# Sequence edits in a minibinder against a LAGLIDADG homing endonuclease domain

The surface that the binder covers is a set of β-strands and their flanking loops, where aromatic side chains lie among many lysines and arginines. It belongs to a homing endonuclease LAGLIDADG domain-containing protein from bacterial candidate phyla. All structures and binding outcomes here are computer predictions, not measurements.

Target sequence: MSSADNQQERFNFANWIVGFVDGEGCFTVSFFSHPKSRLRLKWQVFPEFVITQGIKSQATLEKIKDFLGCGKIYLNKRRDNHHEHLVKFVVRDRNDLLTKILPFFEENQLRTAKINDFAIFAKIIKMMQKGNHLQEKGLAKIRLLVQKMNNRKFR

Starting design, an 80-residue minibinder: MKYYLELETEDGKLFVAGASESNGYKIYAIPSEEEDPPYDAVDYEDEEISPEEFVELAKEAIKEDFGVDDYSKVELDVIE

In silico complex, binder last:
């Protein structure tokens, strides 16, 4: 049994996560290939949801991971004394993206330009669930969609 | 500097690891026989990683995610 206070606490934290992701989160789609690859299609599509923070915020990322029920936390150690170590919360398991990340942000909508990034990200995940990324035409469509994301790197 | 690594096990399984198109070095350990495996790839970001360190990190990632550590063949390509 959850009391009304417990449900309010979850609602409050969900809204906090949305605001935090509006500021600090990233919905990305990467492509991996190598000319000598024995992989049949030679291209793999890697969607991921990422939050990068300084190491002082690791506890916050752990709370987000526990709340969402998915993802891994990685330490990116810097060897230069002038830079804080970074910590990343990453969800790239496609089932977790489809069943946990997408439903969360569909119910708890982002309020910045990242709403467009999320919409494209969600479309790509759904296309991949249908296997579209395993066909040349589907892969080409995914590449065009990625070019429309606000967080894209020049490719 | 970019790395591409193929690891073959005694029983014929093939794993690949390499850099993504994004910044930094990421180790994507993917069984090559599956075009669409349900996996959660391992991420390691270090701007100055030696080829030997990359191979060892890839092996650690594969062991953690797939329970594999018995390689009969290791092939590393270094790409500028």
């Amino acid at each position: 049994m959850s009391s009304a206070d417990n449900q309010q606490e979850r609602f409050n934290f969900a809204n906090w996560i949305v605001g935090f992701v509006d500021g600090e989160g990233c919905f990305t789609v990467s492509f991996f290939s190598h000319p000598k690859s024995r992989l049949r299609l030679k291209w793999q599509v890697f969607p991921e949801f990422v939050i990068t923070q300084g190491i002082k915020s690791q506890a916050t990322l752990e709370k987000i991971k526990d709340f969402l029920g998915c993802g891994k936390i990685y330490l990116n150690k810097r060897r230069d004394n002038h830079h804080e170590h970074l910590v990343k919360f990453v969800v790239r398991d496609r089932n977790d993206l489809l069943t946990k990340i997408l439903p969360f942000f569909e119910e708890n909508q982002l309020r910045t330009a990242k709403i467009n990034d999320f919409a494209i990200f969600a479309k790509i995940i759904k296309m991949m669930q249908k296997g579209n990324h395993l066909q040349e035409k589907g892969l080409a469509k995914i590449r065009l969609l990625v070019q429309k994301m606000n967080n894209r790197k020049f490719r | 500097m970019k790395y591409y690594l193929e690891l073959e096990t005694e029983d014929g399984k093939l794993f690949v690891a390499g850099a993504s198109e994004s910044n930094g070095y990421k180790i994507y350990a993917i069984p090559s026989e599956e075009e669409d495996p349900p996996y959660d790839a391992v991420d390691y970001e270090d701007e100055e990683i030696s080829p030997e360190e990359f191979v060892e990190l890839a092996k650690e990632a594969i062991k953690e995610d797939f329970g594999v550590d018995d390689y009969s063949k290791v092939e590393l390509d270094v790409i500028e």

Each mutant is made from the best design so far and compared with it. Edits always refer to the binder, and target residues are marked as such.

## The loop after strand 3 and nearby positions

The first mutant combines G18F in strand 2 with D36Q in the loop after strand 3, and predicted affinity is about unchanged. Originally, G18 grazes target F32, while D36 forms a salt bridge with target R94, hydrogen-bonds to target H133 and rests against target L134. The mutant cannot be placed reliably on the target, so its contacts offer no explanation. Neither edit is kept.

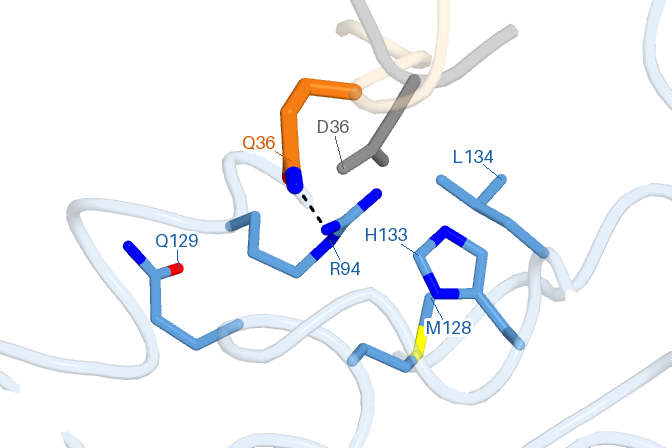
D36Q beside target R94, M128, Q129, H133 and L134, with the old side chain gray, the new one orange and target residues blue. Throughout, dashed lines are the polar contacts of just the one model drawn; the text goes by what most predictions agree on, which may be fewer bonds.

With D36T alone, predicted affinity falls. Threonine lacks the charge that pairs aspartate with target R94, but so does glutamine, which is tolerated alongside G18F. Threonine's branched shape may suit the loop poorly, or G18F may have masked a loss. The modelled pose is too uncertain to tell, and D36 stays.

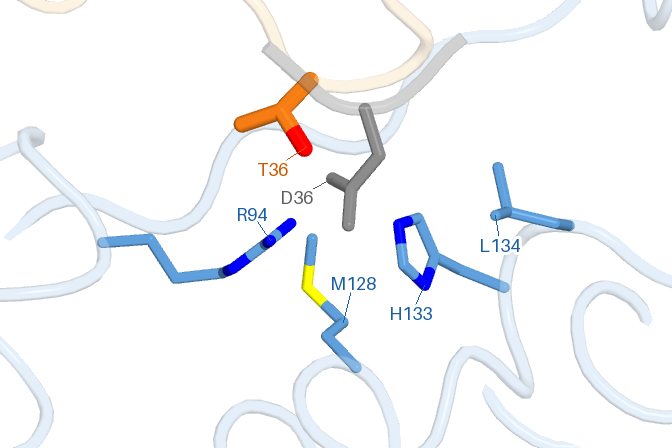
D36T, overlaid on the earlier design's pose, with target R94, M128, H133 and L134.

V42K in strand 4, paired with E47A in the following loop, also lowers predicted affinity. V42 only brushes target Y74 and R92, and E47 has no stable partner. Both edits make the binder more positive, which may be unfavorable against a basic surface, although no dependable pose supports this reading. The pair is dropped.

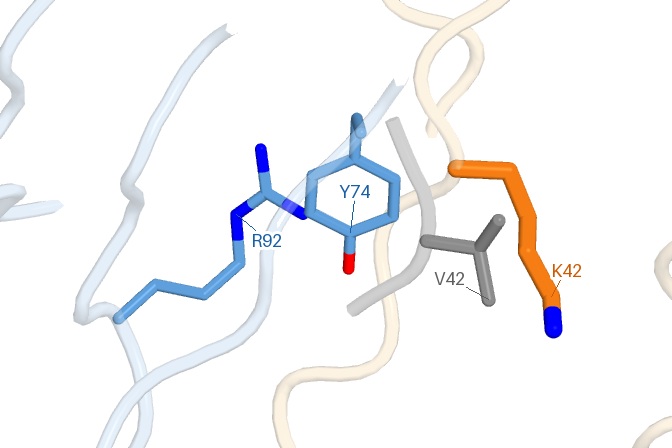
V42K with target Y74 and R92.

Y39W, in the loop before strand 4, raises predicted affinity and is carried forward. The tyrosine lies against target F46, whereas tryptophan also reaches target E48 and R92. Its larger ring plausibly covers more of the sheet and steadies the loop, where binder E35 now packs against target L134 and binder D36 against target H133.

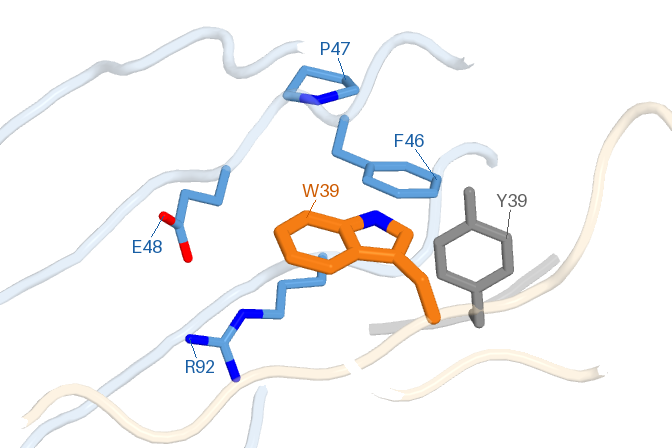
Y39W with target F46, P47, E48 and R92, the earlier binder overlaid on the mutant's pose.

The loop edits S22D and S32N together bring another rise in predicted affinity, and both are kept. Neither serine has a lasting contact. N32 hydrogen-bonds to the backbone of target K36 and R38 and nestles against target S37 and R38, while D22 merely skims target K153 and F154. The asparagine's amide seems well suited to exposed loop backbone, but the pose also shifts, and neither edit can be credited alone.

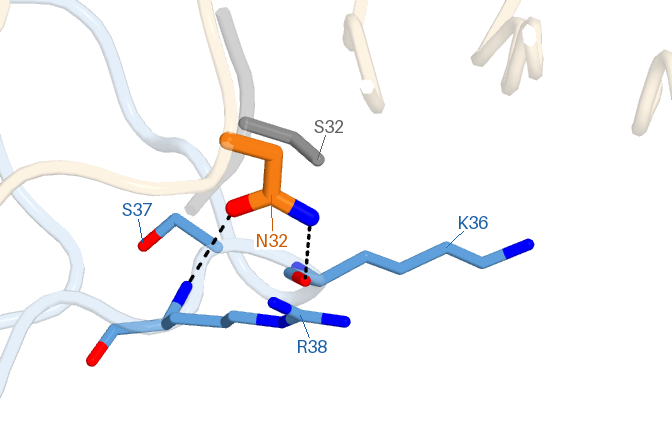
S32N with target K36, S37 and R38.

## The binder's sheet and adjoining loops

Predicted affinity rises with D40A in strand 4, and the edit is retained. Alanine gives up a hydrogen bond to target Y74 and a salt bridge with target R92, keeping only a light touch on the arginine. However, D65 in the binder's helix gains packing with that tyrosine and a salt bridge with that arginine. The two aspartates may have been competing for the same partners.

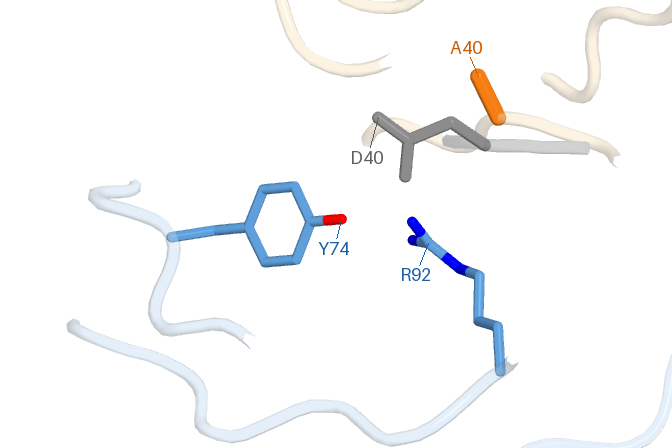
D40A with target Y74 and R92.

When A17I in strand 2 is combined with the loop edit P37A, predicted affinity falls. The backbone hydrogen bond from A17 to target H34 gives way to glancing contacts with target F32 and H34. Alanine at 37 also loses the proline's packing against target L39 and Q44. Either loss could be responsible, and both edits are discarded.

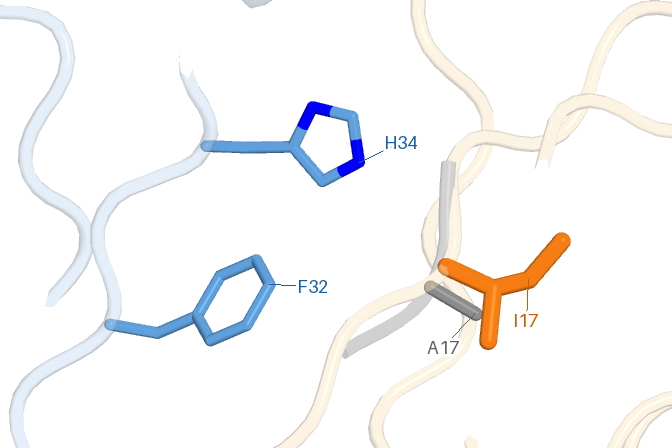
A17I with target F32 and H34.

A mutant carrying Y4T in strand 1, A19L in strand 2 and the loop edit E35I shows a rise in predicted affinity and becomes the best design so far. T4 sits against target H34 and P35 as the tyrosine did, and L19 loses the alanine's faint contact with target F32. I35 packs against target R40 and L134, where glutamate only skirted target L39 and R40. Binder D22 and N23 also gain contacts along the target strand from T28 to F31. Better nonpolar packing at 35 may contribute, but the edits are not tested separately.

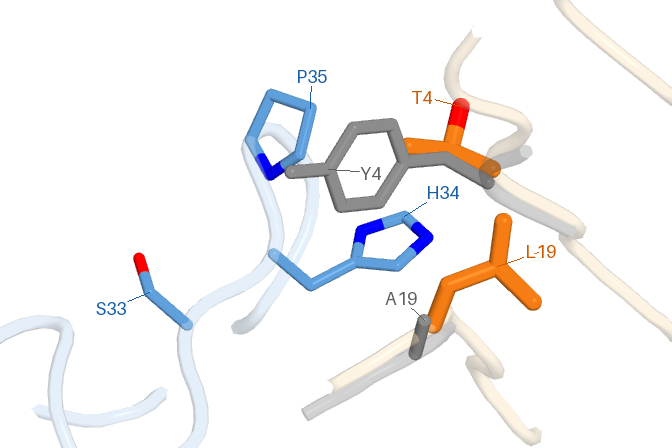
Y4T and A19L with target S33, H34 and P35.

## The target's central strands and the loop between them

P37T on its own makes predicted affinity fall sharply and is rejected. Proline fits against target L39 and Q44, and its backbone hydrogen-bonds to the glutamine. Threonine hardly reaches target Q44, and binder strand 1 loses contacts with target H34 and P35. The rigid proline ring probably shapes the loop as well as supplying packing surface, which would also fit the mutant containing P37A.

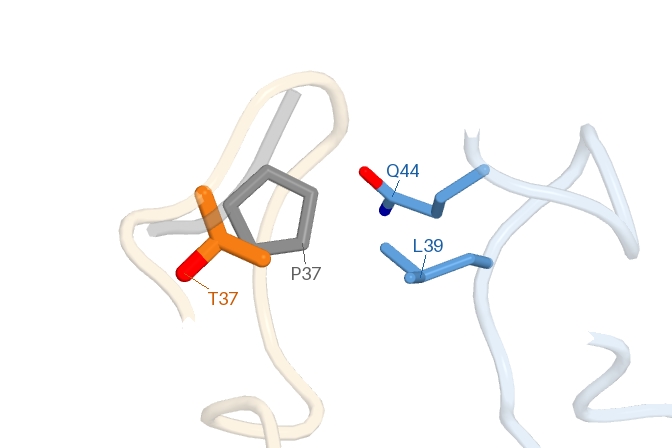
P37T with target L39 and Q44.

Combining W39R with A41E in strand 4 lowers predicted affinity, so neither is adopted. R39 still lies against target F46 and R92, and it adds a salt bridge with target E48 and a hydrogen bond to the backbone of target P47. At 41, a salt bridge with target R92 replaces a backbone hydrogen bond to it. Yet each new charge also meets its like: R39 is near target R92, and E41 near target E48. Repulsion and the loss of the broad aromatic ring may outweigh the new pairings.

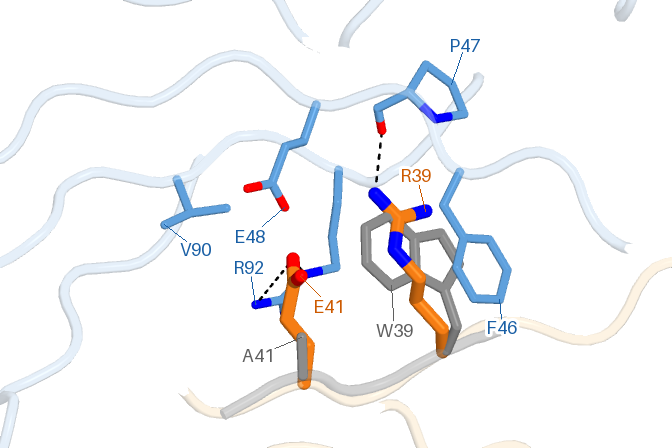
W39R and A41E with target F46, P47, E48, V90 and R92.

Predicted affinity also falls with the loop edit D22I. By this stage the aspartate rests on target S30 and hydrogen-bonds to the backbone of target F31. Isoleucine's side chain cannot form that bond and makes only marginal contact with target K153. This suggests that the strand favors a polar partner, and D22 remains.

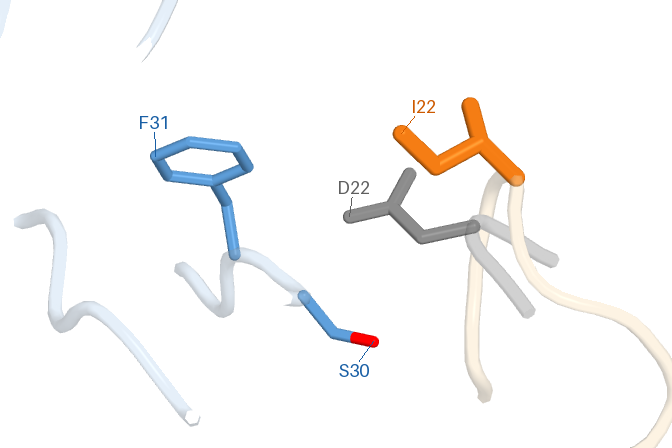
D22I with target S30 and F31.

I30W in strand 3, together with P37T, produces a steep fall in predicted affinity. I30 packs among target F32, L39 and F46. Tryptophan keeps the aromatic partners but trades target L39 for H34 and Q44, while T37 again barely meets target Q44. Because P37T alone causes a large fall, the effect of I30W is unresolved. Both edits are set aside.

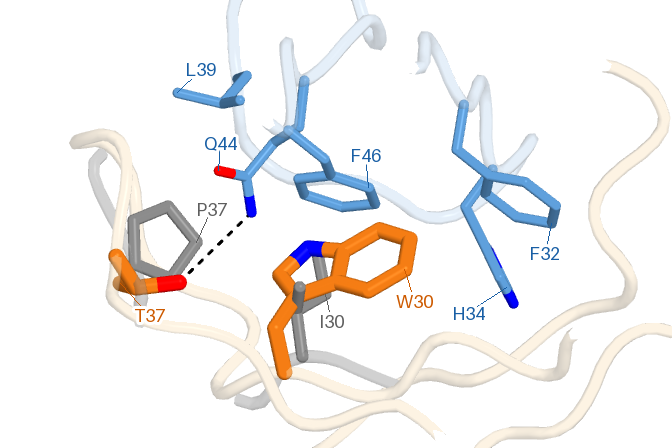
I30W and P37T with target F32, H34, L39, Q44 and F46.

N32L lowers predicted affinity and is not kept. Leucine still touches target S37, but loses the packing with target R38 and the hydrogen bonds to the backbone of target K36 and R38. Since leucine and asparagine are broadly alike in shape, the amide group is probably what matters in this loop.

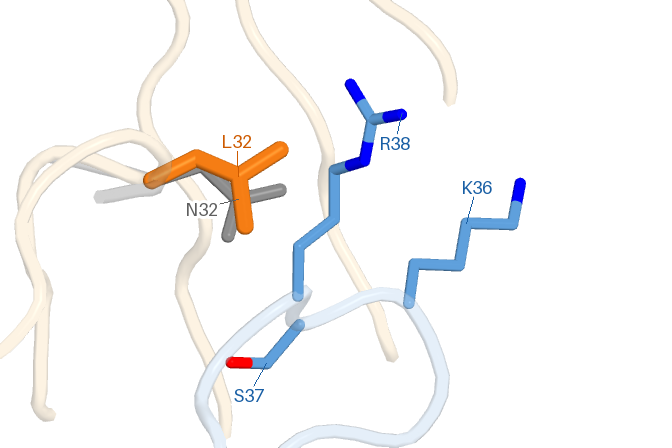
N32L with target K36, S37 and R38.

## The flanks of the interface

The loop edit D46Q leaves predicted affinity essentially level and is not carried forward. The aspartate's salt bridge with target R79 disappears, and glutamine finds no regular partner. That bridge may be worth little, as is common for exposed ion pairs, or a new one between binder D22 and target R152 may compensate.

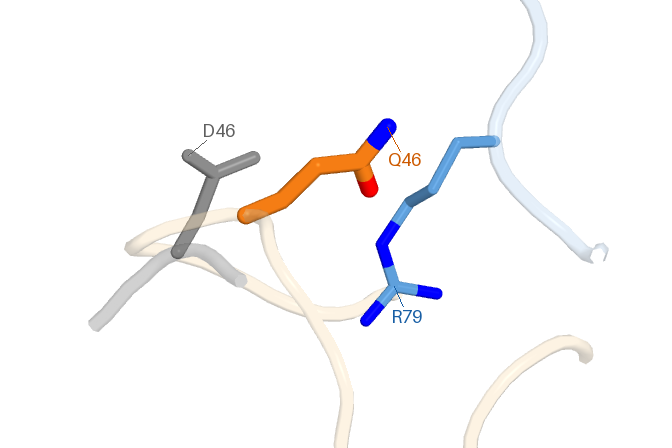
D46Q with target R79.

With L5V in strand 1, predicted affinity holds steady, and leucine stays. Both residues hydrogen-bond to target H34 through their backbone, which probably explains why a modest change of side chain is tolerated.

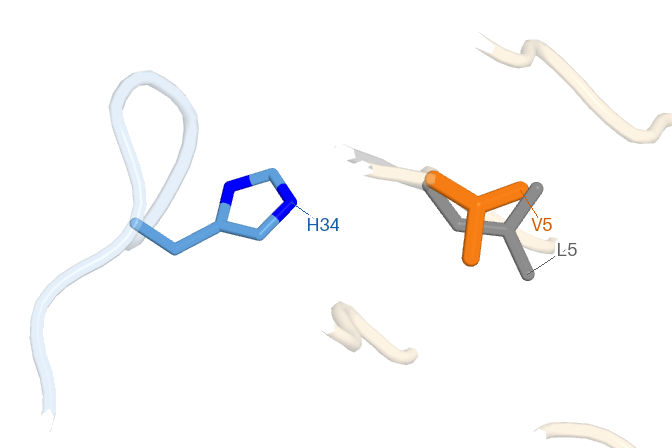
L5V with target H34.

K26I in strand 3 causes a large fall in predicted affinity and is discarded. The lysine lies near target K88, a like charge, and isoleucine makes no persistent contact, so local interactions do not explain the result. Nearby, binder D22 loses its hold on target S30 and F31, which hints at an indirect effect on the preceding loop.

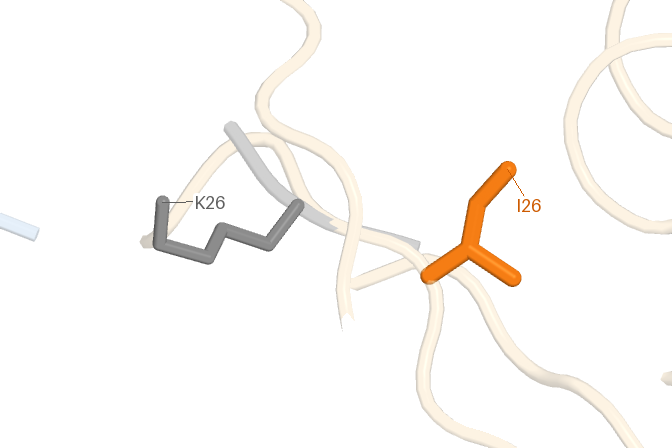
K26I, with the earlier binder overlaid on the mutant's pose and no target residue close enough to draw.

For L14D in strand 2, predicted affinity is much the same. Leucine scarcely contacts target R38, whereas aspartate packs against it and forms a salt bridge. The cost of stripping water from the charges may cancel their attraction. The edit is not retained.

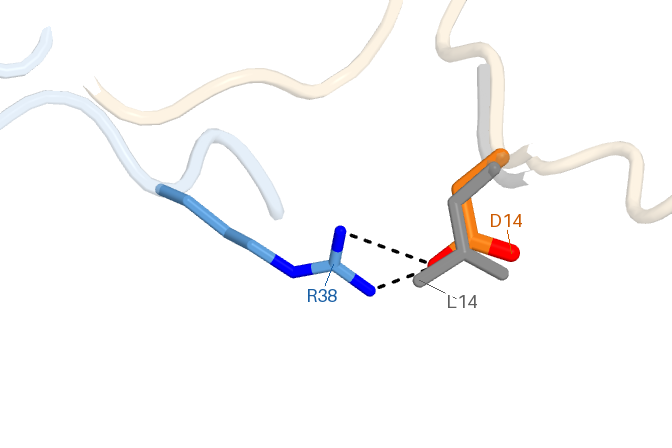
L14D with target R38.

## The interface as a whole

The best design overall carries Y4T, A19L, S22D, S32N, E35I, Y39W and D40A. Its predicted affinity is far above that of the starting design, and its interface is modelled with confidence.

Final sequence: MKYTLELETEDGKLFVAGLSEDNGYKIYAIPNEEIDPPWAAVDYEDEEISPEEFVELAKEAIKEDFGVDDYSKVELDVIE

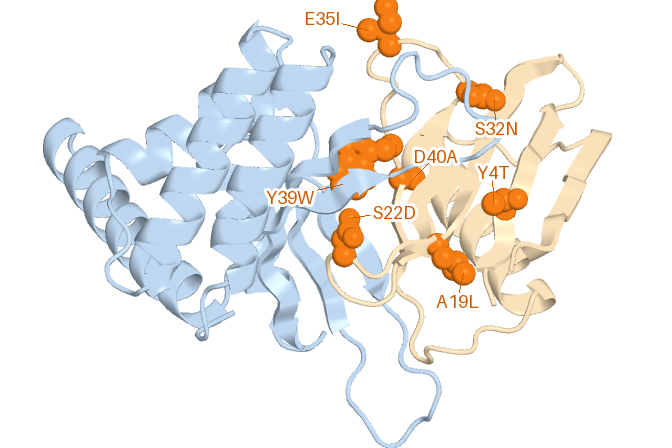
The final complex, with the target pale blue, the binder pale orange and side chains that differ from the start shown as orange spheres.

The predictions favor a binder whose loop after strand 3 fits the target closely. That means an amide at 32 for the backbone of target K36 and R38, proline at 37 against target L39 and Q44, and a large aromatic ring at 39 across target F46, E48 and R92. At 36, facing target R94 and H133, aspartate is preferred to threonine. Elsewhere they favor a hydrogen-bonding aspartate at 22, lysine over isoleucine at 26, and alanine over aspartate at 40, where binder D65 can engage target Y74 and R92 instead. Binder Y28 and I30 cover target F32 and F46, although neither is tested alone.

The changes to avoid, on these predictions, are replacing the proline, putting hydrophobic side chains where polar ones bond to the target's backbone, and crowding new charges against target E48 and R92. Although the surface is basic, an extra salt bridge does not reliably raise predicted affinity, and close packing and hydrogen bonds to the backbone appear to be better guides.